Q: The target is a DUF2935 domain-containing protein from Clostridia: MYCKCYFNNLCCVINEIILWSEISSEHPVFIKTVAALTNKNLSQSIVNRLNEVSNMFKPINERARDLKAACRQTSLIYLDVKKLIEEFLLHDGHFLMLIPDVKQYGKDDMVWQELLEHITHEQRFMFELFTNFQDLLD

The starting minibinder is: MTEKQKELYDFIRAFFGNDEEFEEFMKELDDDDDDDDDDDDDDDDDIIIAAMRLLDYKHKKFREYLKKQEQ

Folding the sequences together gives this model.
Amino acid sequence: MYCKCYFNNLCCVINEIILWSEISSEHPVFIKTVAALTNKNLSQSIVNRLNEVSNMFKPINERARDLKAACRQTSLIYLDVKKLIEEFLLHDGHFLMLIPDVKQYGKDDMVWQELLEHITHEQRFMFELFTNFQDLLD
Amino acid sequence: MTEKQKELYDFIRAFFGNDEEFEEFMKELDDDDDDDDDDDDDDDDDIIIAAMRLLDYKHKKFREYLKKQEQ
């Protein structure tokens, strides 16, 4: 939560984008895999949406890694970083809208519901974090 | 090893870049499971708990990464 990003460079913001886009690309795979192993029988529609969310975070991670070498050259990369933050927020919002549909499976499995709530909490934390980054860069 | 356990093992292994980190994580996971073994057939709970521990490991790695950036 407490990133020490300073006005004169974007290295901390880029590092946060790299980490959280990696985690966000992995969360749908965790859900899908655990659901399959525990016989939650997610619909094909839900599985497809999980795969889509995962695939949307991967290009964000790749682009952020490409920008890292120039992270101290704020004026050079500023607009690219703003765009990555905007894309992250868009896809995080989509993911947060998907998770309640996933929770309709396995309603009686409290440990499964705890996993989904854990993931929800992390994605909400990221949404607040990236909203703060967006405000800082405006 | 059950078919489910093998699939979980392969899934967890994919998150590690080297065998030493993977083996360290699996040892911690096994140490926590020893107390709950033979009377309980809740394999699903064990799978879900392993997944949550892997998520916590990823957060721990993030904190270590931030520390190295400050050096």

A: All structures and binding outcomes here are predicted, and none is measured.

Q: If D45E+A51V were made in the binder, would you predict stronger or weaker binding?

A: Stronger, by the prediction, so both changes are kept. On binder helix 3, V51 retains alanine's contact with target F30 and also reaches V34. E45 still rests against target V111 but no longer sits close to the like-charged D109. Fuller packing and less repulsion could both help.

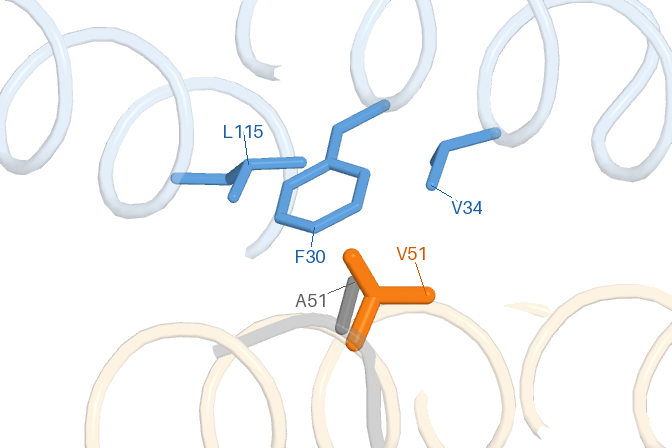
Binder change A51V beside target F30, V34 and L115, with the old side chain gray, the new one orange and target residues blue. Here and below, any dashes link polar atoms that lie close in one sampled model; some don't hold up in repeat predictions, and the text doesn't count them.

Q: Would L8Y+E70W be expected to hurt the binder's grip?

A: Yes, predicted binding weakens sharply, and both are dropped. L8, on helix 1, lay against target L37, while E70 only grazed target Y2. Either larger ring might be hard to accommodate, but the variant finds no reliable placement, so the cause is unclear.

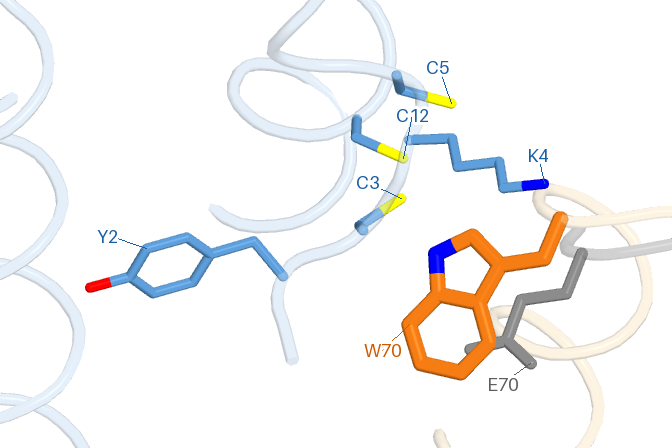
Binder change E70W with target Y2, C3 and C12.

Q: Is predicted binding better after K4S+F15Y, or not?

A: Not. It's predicted to be worse, so neither stays. Binder K4 hydrogen-bonded to the backbone of target L37, which the short serine hardly reaches. Y15 keeps phenylalanine's contacts with target E26 and F30 and adds a hydrogen bond to E26. Losing the lysine's bond is the likelier cost.

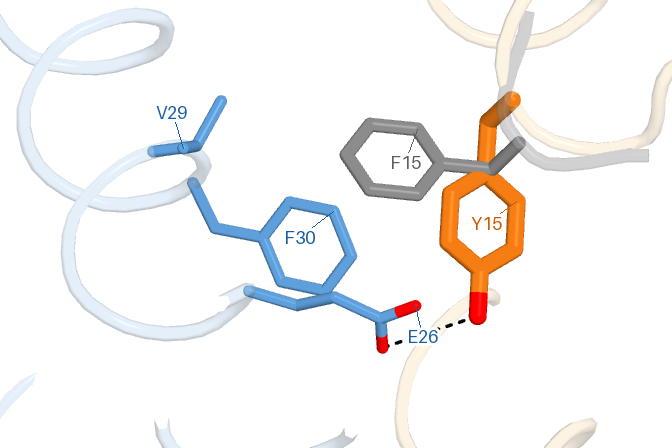
Binder change F15Y with target E26, V29 and F30.

Q: If you tried D44K+V51L, what outcome would you anticipate?

A: A steep predicted decline, so both are discarded. Binder D44 touched target T38, and V51 fitted against F30 and V34. Leucine might crowd that spot, or lysine might suit its surroundings poorly, but no trustworthy arrangement of the complex emerges to tell us.

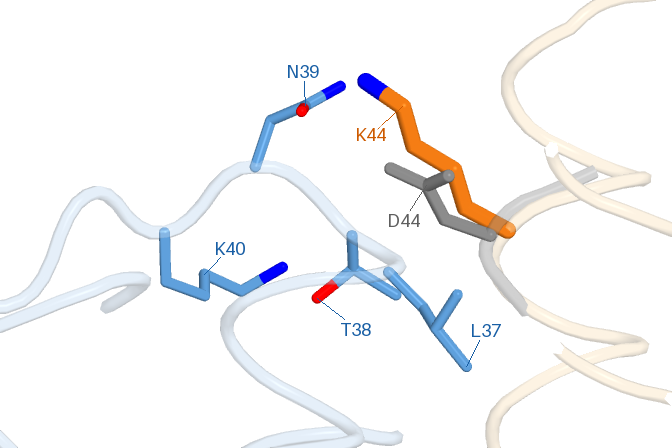
Binder change D44K with target L37, T38 and K40.

Q: Would F11L+L55R be predicted to bind less well than the best design so far?

A: Yes, far less well in the prediction, and it is set aside. Binder F11 covered target V29, F30 and T33, and L55 met F30, H118 and I119. The new binding position is uncertain, but shrinking a ring and putting a charge into a largely nonpolar patch are both plausible costs.

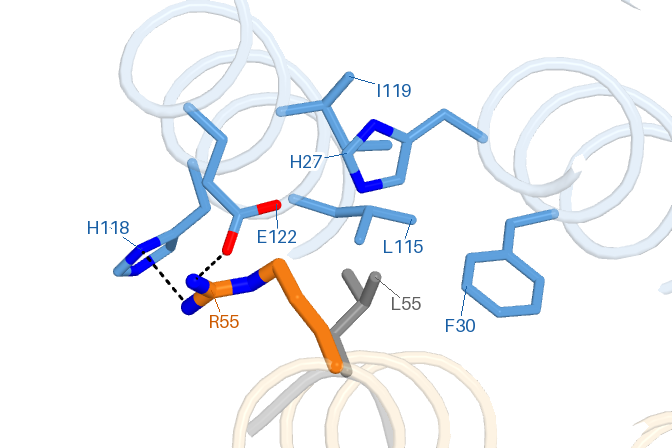
Binder change L55R with target F30, H118 and I119.

Q: With I48V+K60R, would you call the modelled binder stronger or weaker?

A: Weaker, as modelled, so the pair is dropped. The smaller V48 holds on to target V34, V111 and L115 but loses T38 and W112. Binder position 60 has no lasting target contact with either residue. Reduced packing could matter here, though the valine is not tested alone.

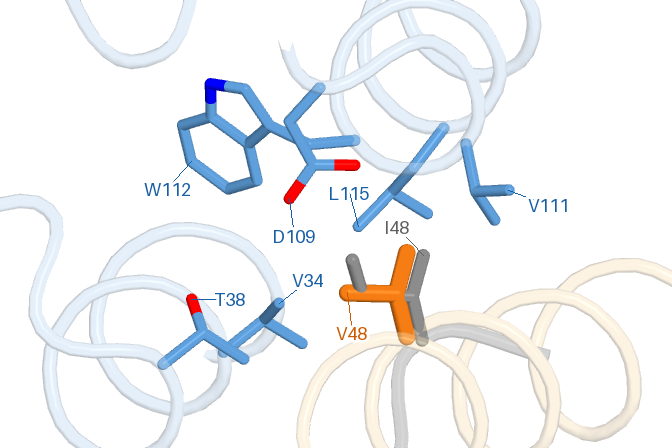
Binder change I48V with target V34, T38, V111 and W112.

Q: Would M52I+L55F+H59E+F62Y hurt the predicted grip?

A: No, it is predicted to improve it, and all four carry forward. The binder shifts on the target. I52 trades target E114 for H118 while keeping L115. F55 stays on target F30 but turns from H118 and I119 toward E26 and H27. E59 gives up histidine's hydrogen bond to target E122 and lies against W20.

Y62 leaves target W20, keeps L19, meets I18 and hydrogen-bonds to the N15 backbone, something phenylalanine's side chain cannot do. Binder K58 also gains a salt bridge with target E22. No single change can take the credit.

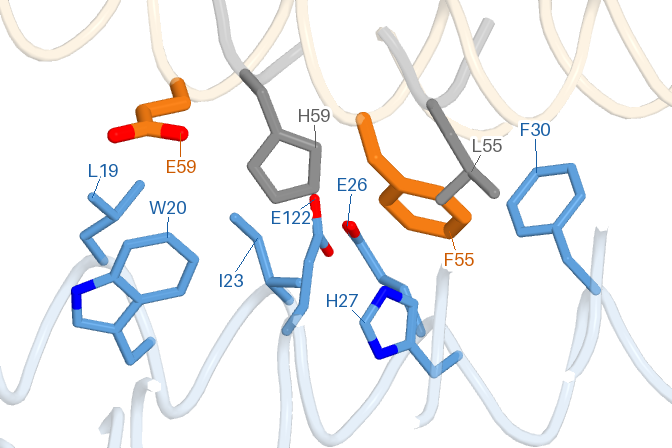
Binder changes L55F and H59E with target W20, E26, H27, F30 and E122.

Q: Does I48F+E59Y make predicted binding better, or not?

A: Not. The prediction is much worse, and both are rejected. F48 adds target T38 and D109 to isoleucine's contacts, and Y59 adds L19 alongside W20, while binder Y62 stops packing against target N15. The extra contacts don't explain the drop, though bulky rings may disturb how helix 3 sits.

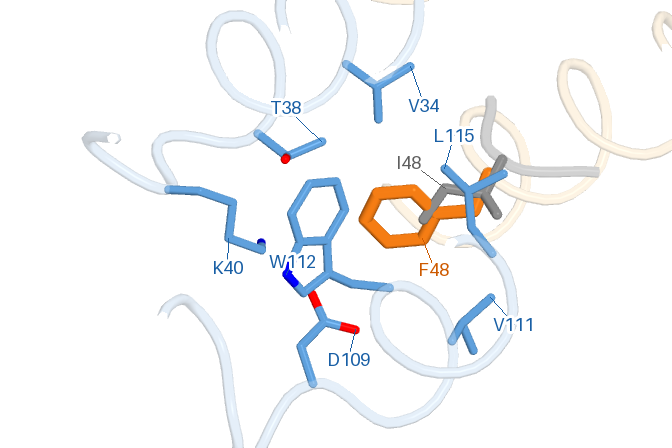
Binder change I48F with target V34, T38, D109 and W112.

Q: What would you expect for binding from F15N+D44L?

A: A predicted decline, so neither is kept. L44 still touches target T38 and removes a like charge near D109. But binder N15 scarcely reaches target E26 and F30, which the phenylalanine covered, and binder I12 loses F30 too. Thinner nonpolar cover there may outweigh the relief of charge.

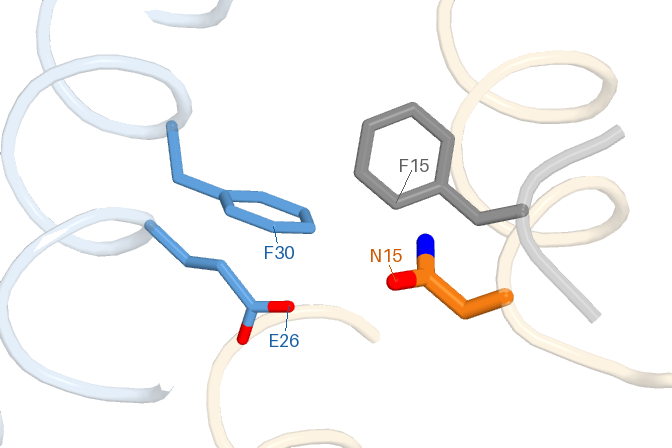
Binder change F15N with target E26 and F30, the old binder overlaid on the new pose.

Q: Would F55Y+E59H be expected to bind less well than the best design so far?

A: Yes, it is expected to bind much less well, and it is dropped. The binder moves. Y55 leaves target E26 and hydrogen-bonds to E122 and the H118 backbone, while H59 leaves W20 for I23 and its own bond to E122. Polar groups must shed water to form such bonds, so these may not repay the disturbed packing.

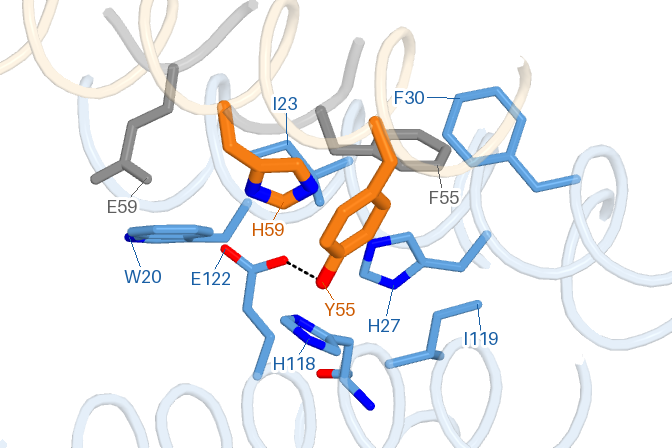
Binder changes F55Y and E59H with target W20, H118 and E122.

Q: If E7L+F15Y+I52L+L54A were made, would the prediction be stronger or weaker binding?

A: Much weaker predicted binding, so none stays. L7 loses the glutamate's contact with target L37, and A54 loses the leucine's contact with F30. Y15 packs much as before, and L52 adds target E114. The binder also shifts, breaking its K58 salt bridge with target E26. These losses probably contribute, but cannot be separated.

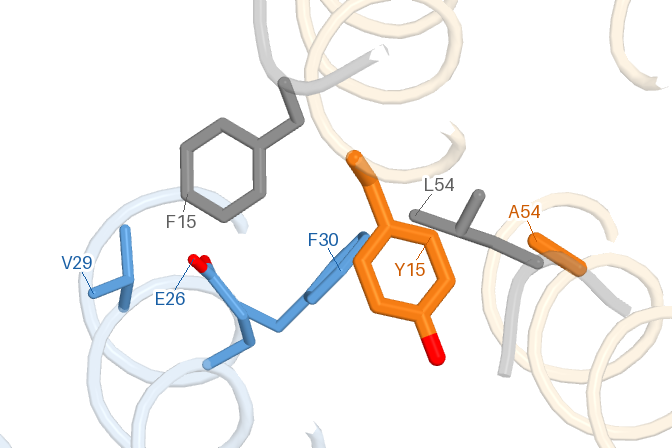
Binder changes F15Y and L54A with target E26, V29 and F30.

Q: Would F55I+R63H hurt the modelled grip?

A: No, predicted binding holds about steady, and the best design so far stands. I55 keeps target F30 and swaps E26 and H27 for H118 and I119. H63 loses arginine's salt bridge with target E16. As the binder shifts, its I47 and I48 regain target T38, and V51 regains V34, perhaps offsetting the losses.

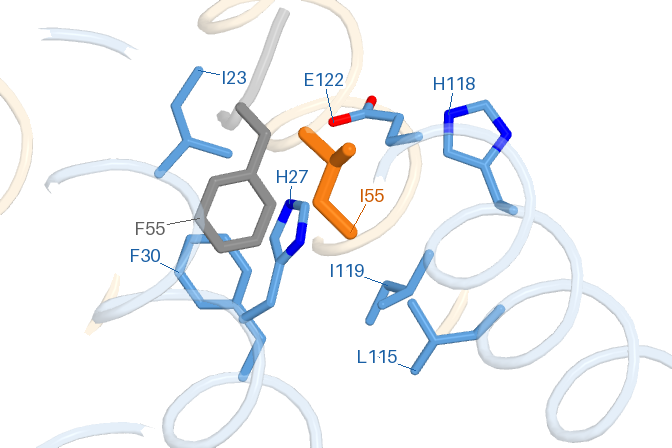
Binder change F55I with target H27, F30, H118 and I119.

Q: Is binding computed to be better after I48V+R53A, or not?

A: Better, yes, as computed, and both are kept. V48 retains target V111 and L115 while letting go of V34 and W112. Binder position 53 has no stable target contact before or after, so the contacts don't explain the gain. Alanine may favor the helix, or valine may suit the pose adopted in round 7. I48V was part of a decline in round 6, so its setting or its partner change seems to matter.

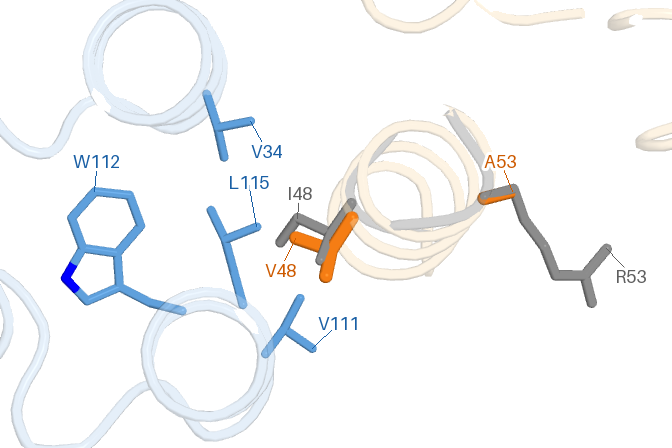
Binder changes I48V and R53A with target V34, V111, W112 and L115.

Q: If you tried F15H+V48Y, what would you predict?

A: A large decline in predicted binding, so both go. H15 keeps target E26 and F30 and hydrogen-bonds to E26, but is more polar than phenylalanine. Y48, despite its size, keeps only target V111 and loses L115. With round 8, this suggests that a ring fits poorly at binder position 48.

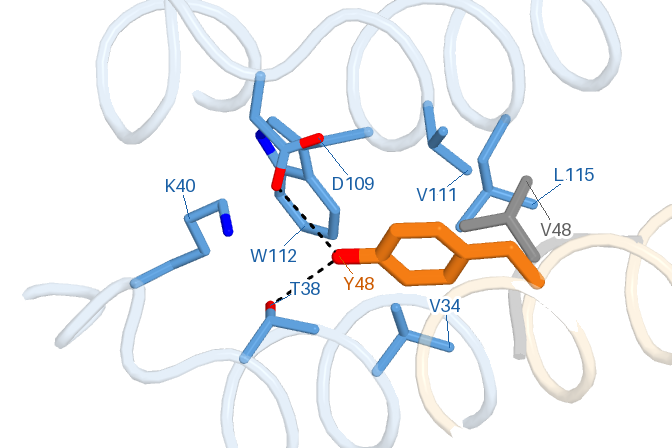
Binder change V48Y with target V111, W112 and L115.

Q: Would E45D+F55L be modelled as binding less well than the best design so far?

A: Yes, far less well as modelled, and neither is retained. Binder E45 only brushed target V111, whereas D45 puts its charge near D109. L55 leaves target E26 and H27 for H118 and I119, and the binder shifts. Isoleucine made the same contacts in round 12 without a predicted penalty, so the aspartate or leucine's different shape may be responsible.

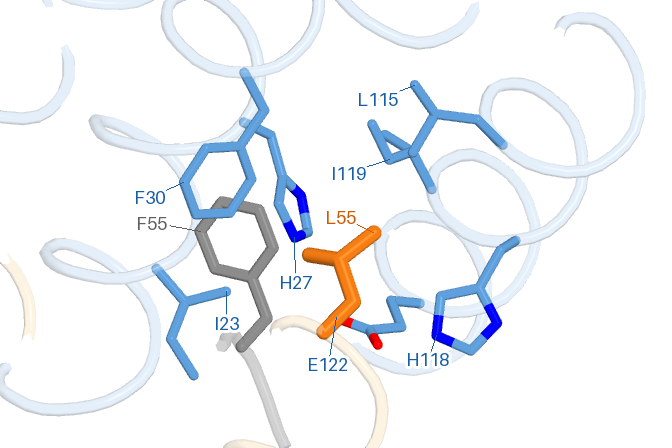
Binder change F55L with target H27, F30, H118 and I119.

Q: Would you predict a stronger or weaker binder with I12M+L54F?

A: Stronger, in the prediction, and both carry forward. Binder positions 12 and 54 touch target F30 before and after, from helices 1 and 3. A flexible methionine and an aromatic ring may enclose it more snugly. The gain comes even though binder E45 now lies near the like-charged target E114.

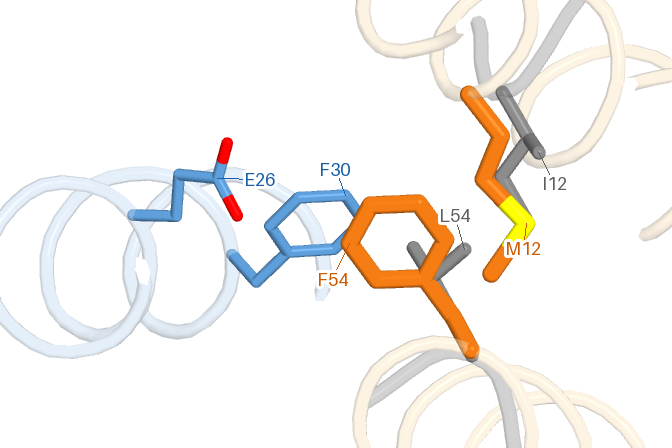
Binder changes L54F and I12M with target E26 and F30.

Q: Would L8W+I52Q be expected to hurt the grip?

A: Yes, it greatly weakens predicted binding, and both are dropped. W8 keeps target L37 and adds F30, while Q52 still touches H118, so the contacts give no clear cause. Tryptophan may crowd the site, as tyrosine may have in round 2, or glutamine may be too polar to replace isoleucine.

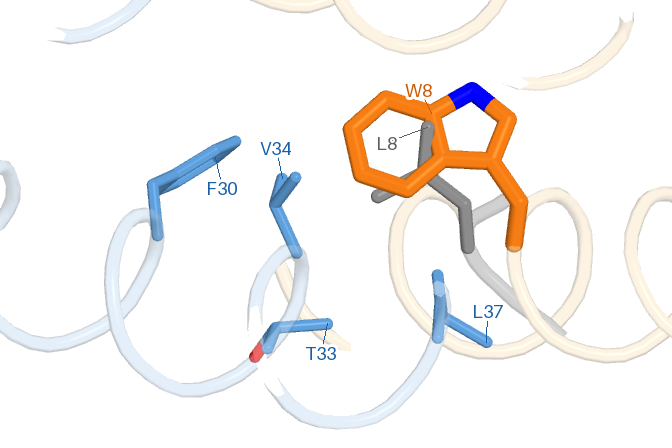
Binder change L8W with target F30 and L37.

Q: Is predicted binding better after F15Y+K68E, or not?

A: Not better; the prediction is about unchanged, and the pair is not adopted. Y15 lies against target E26 and F30 as phenylalanine did, and binder position 68 makes no consistent contact with either charge. Tyrosine seems tolerated, which points toward its companion changes in rounds 3 and 11.

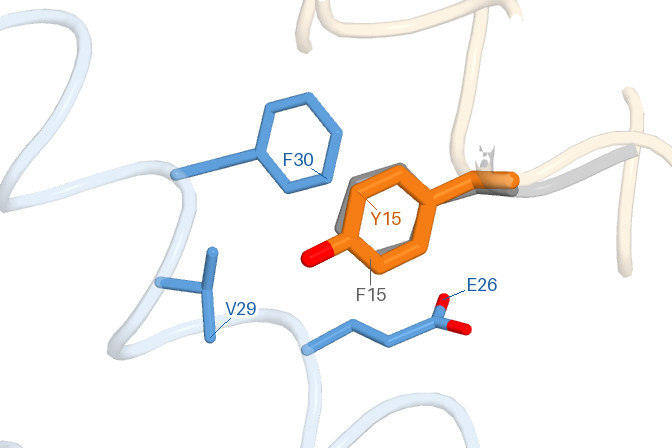
Binder change F15Y beside target E26, V29 and F30.

Q: Which design comes out best overall?

A: The one from round 16, carrying I12M+D45E+I48V+A51V+M52I+R53A+L54F+L55F+H59E+F62Y. It is predicted to bind far better than the start, with a confidently modelled interface. Its sequence is: MTEKQKELYDFMRAFFGNDEEFEEFMKELDDDDDDDDDDDDDDDEDIVIAVIAFFDYKEKKYREYLKKQEQ

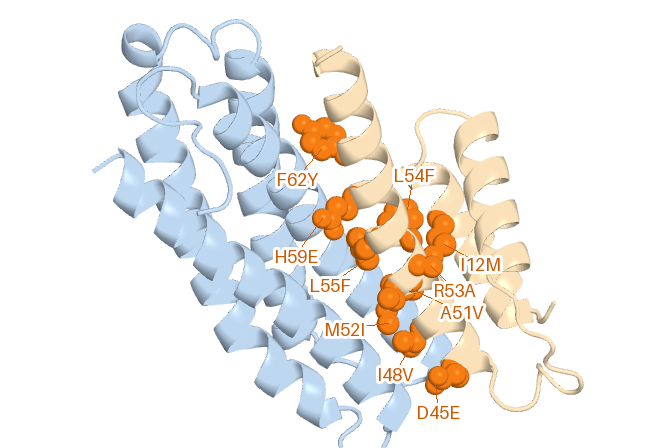
The whole final complex, with the target pale blue, the binder pale orange and side chains that differ from the start as orange spheres.

Q: What does this target want from a binder?

A: The predictions favor nonpolar cover around target F30, supplied by binder F11, M12, F15, V51, F54 and F55. Tyrosine appears acceptable at 15, as does isoleucine at 55. Aliphatic side chains of modest size suit binder position 8 against target L37, 48 against V111 and L115, and 52 against H118.

Around that core, the favored design has binder K4 and Y62 hydrogen-bonding to the target backbone at L37 and N15. Binder K58 pairs with target E22 and E26, and binder R63 with target E16. Glutamate looks preferable to aspartate at binder position 45, near target D109.

The predictions disfavor variants with rings at binder positions 8 or 48, smaller residues at 11 or 54, or more polar replacements such as N15, H15, Q52, R55 and Y55. Since changes always came in groups, these preferences are inferences. Extra contacts or hydrogen bonds are not in themselves a sign of better predicted binding.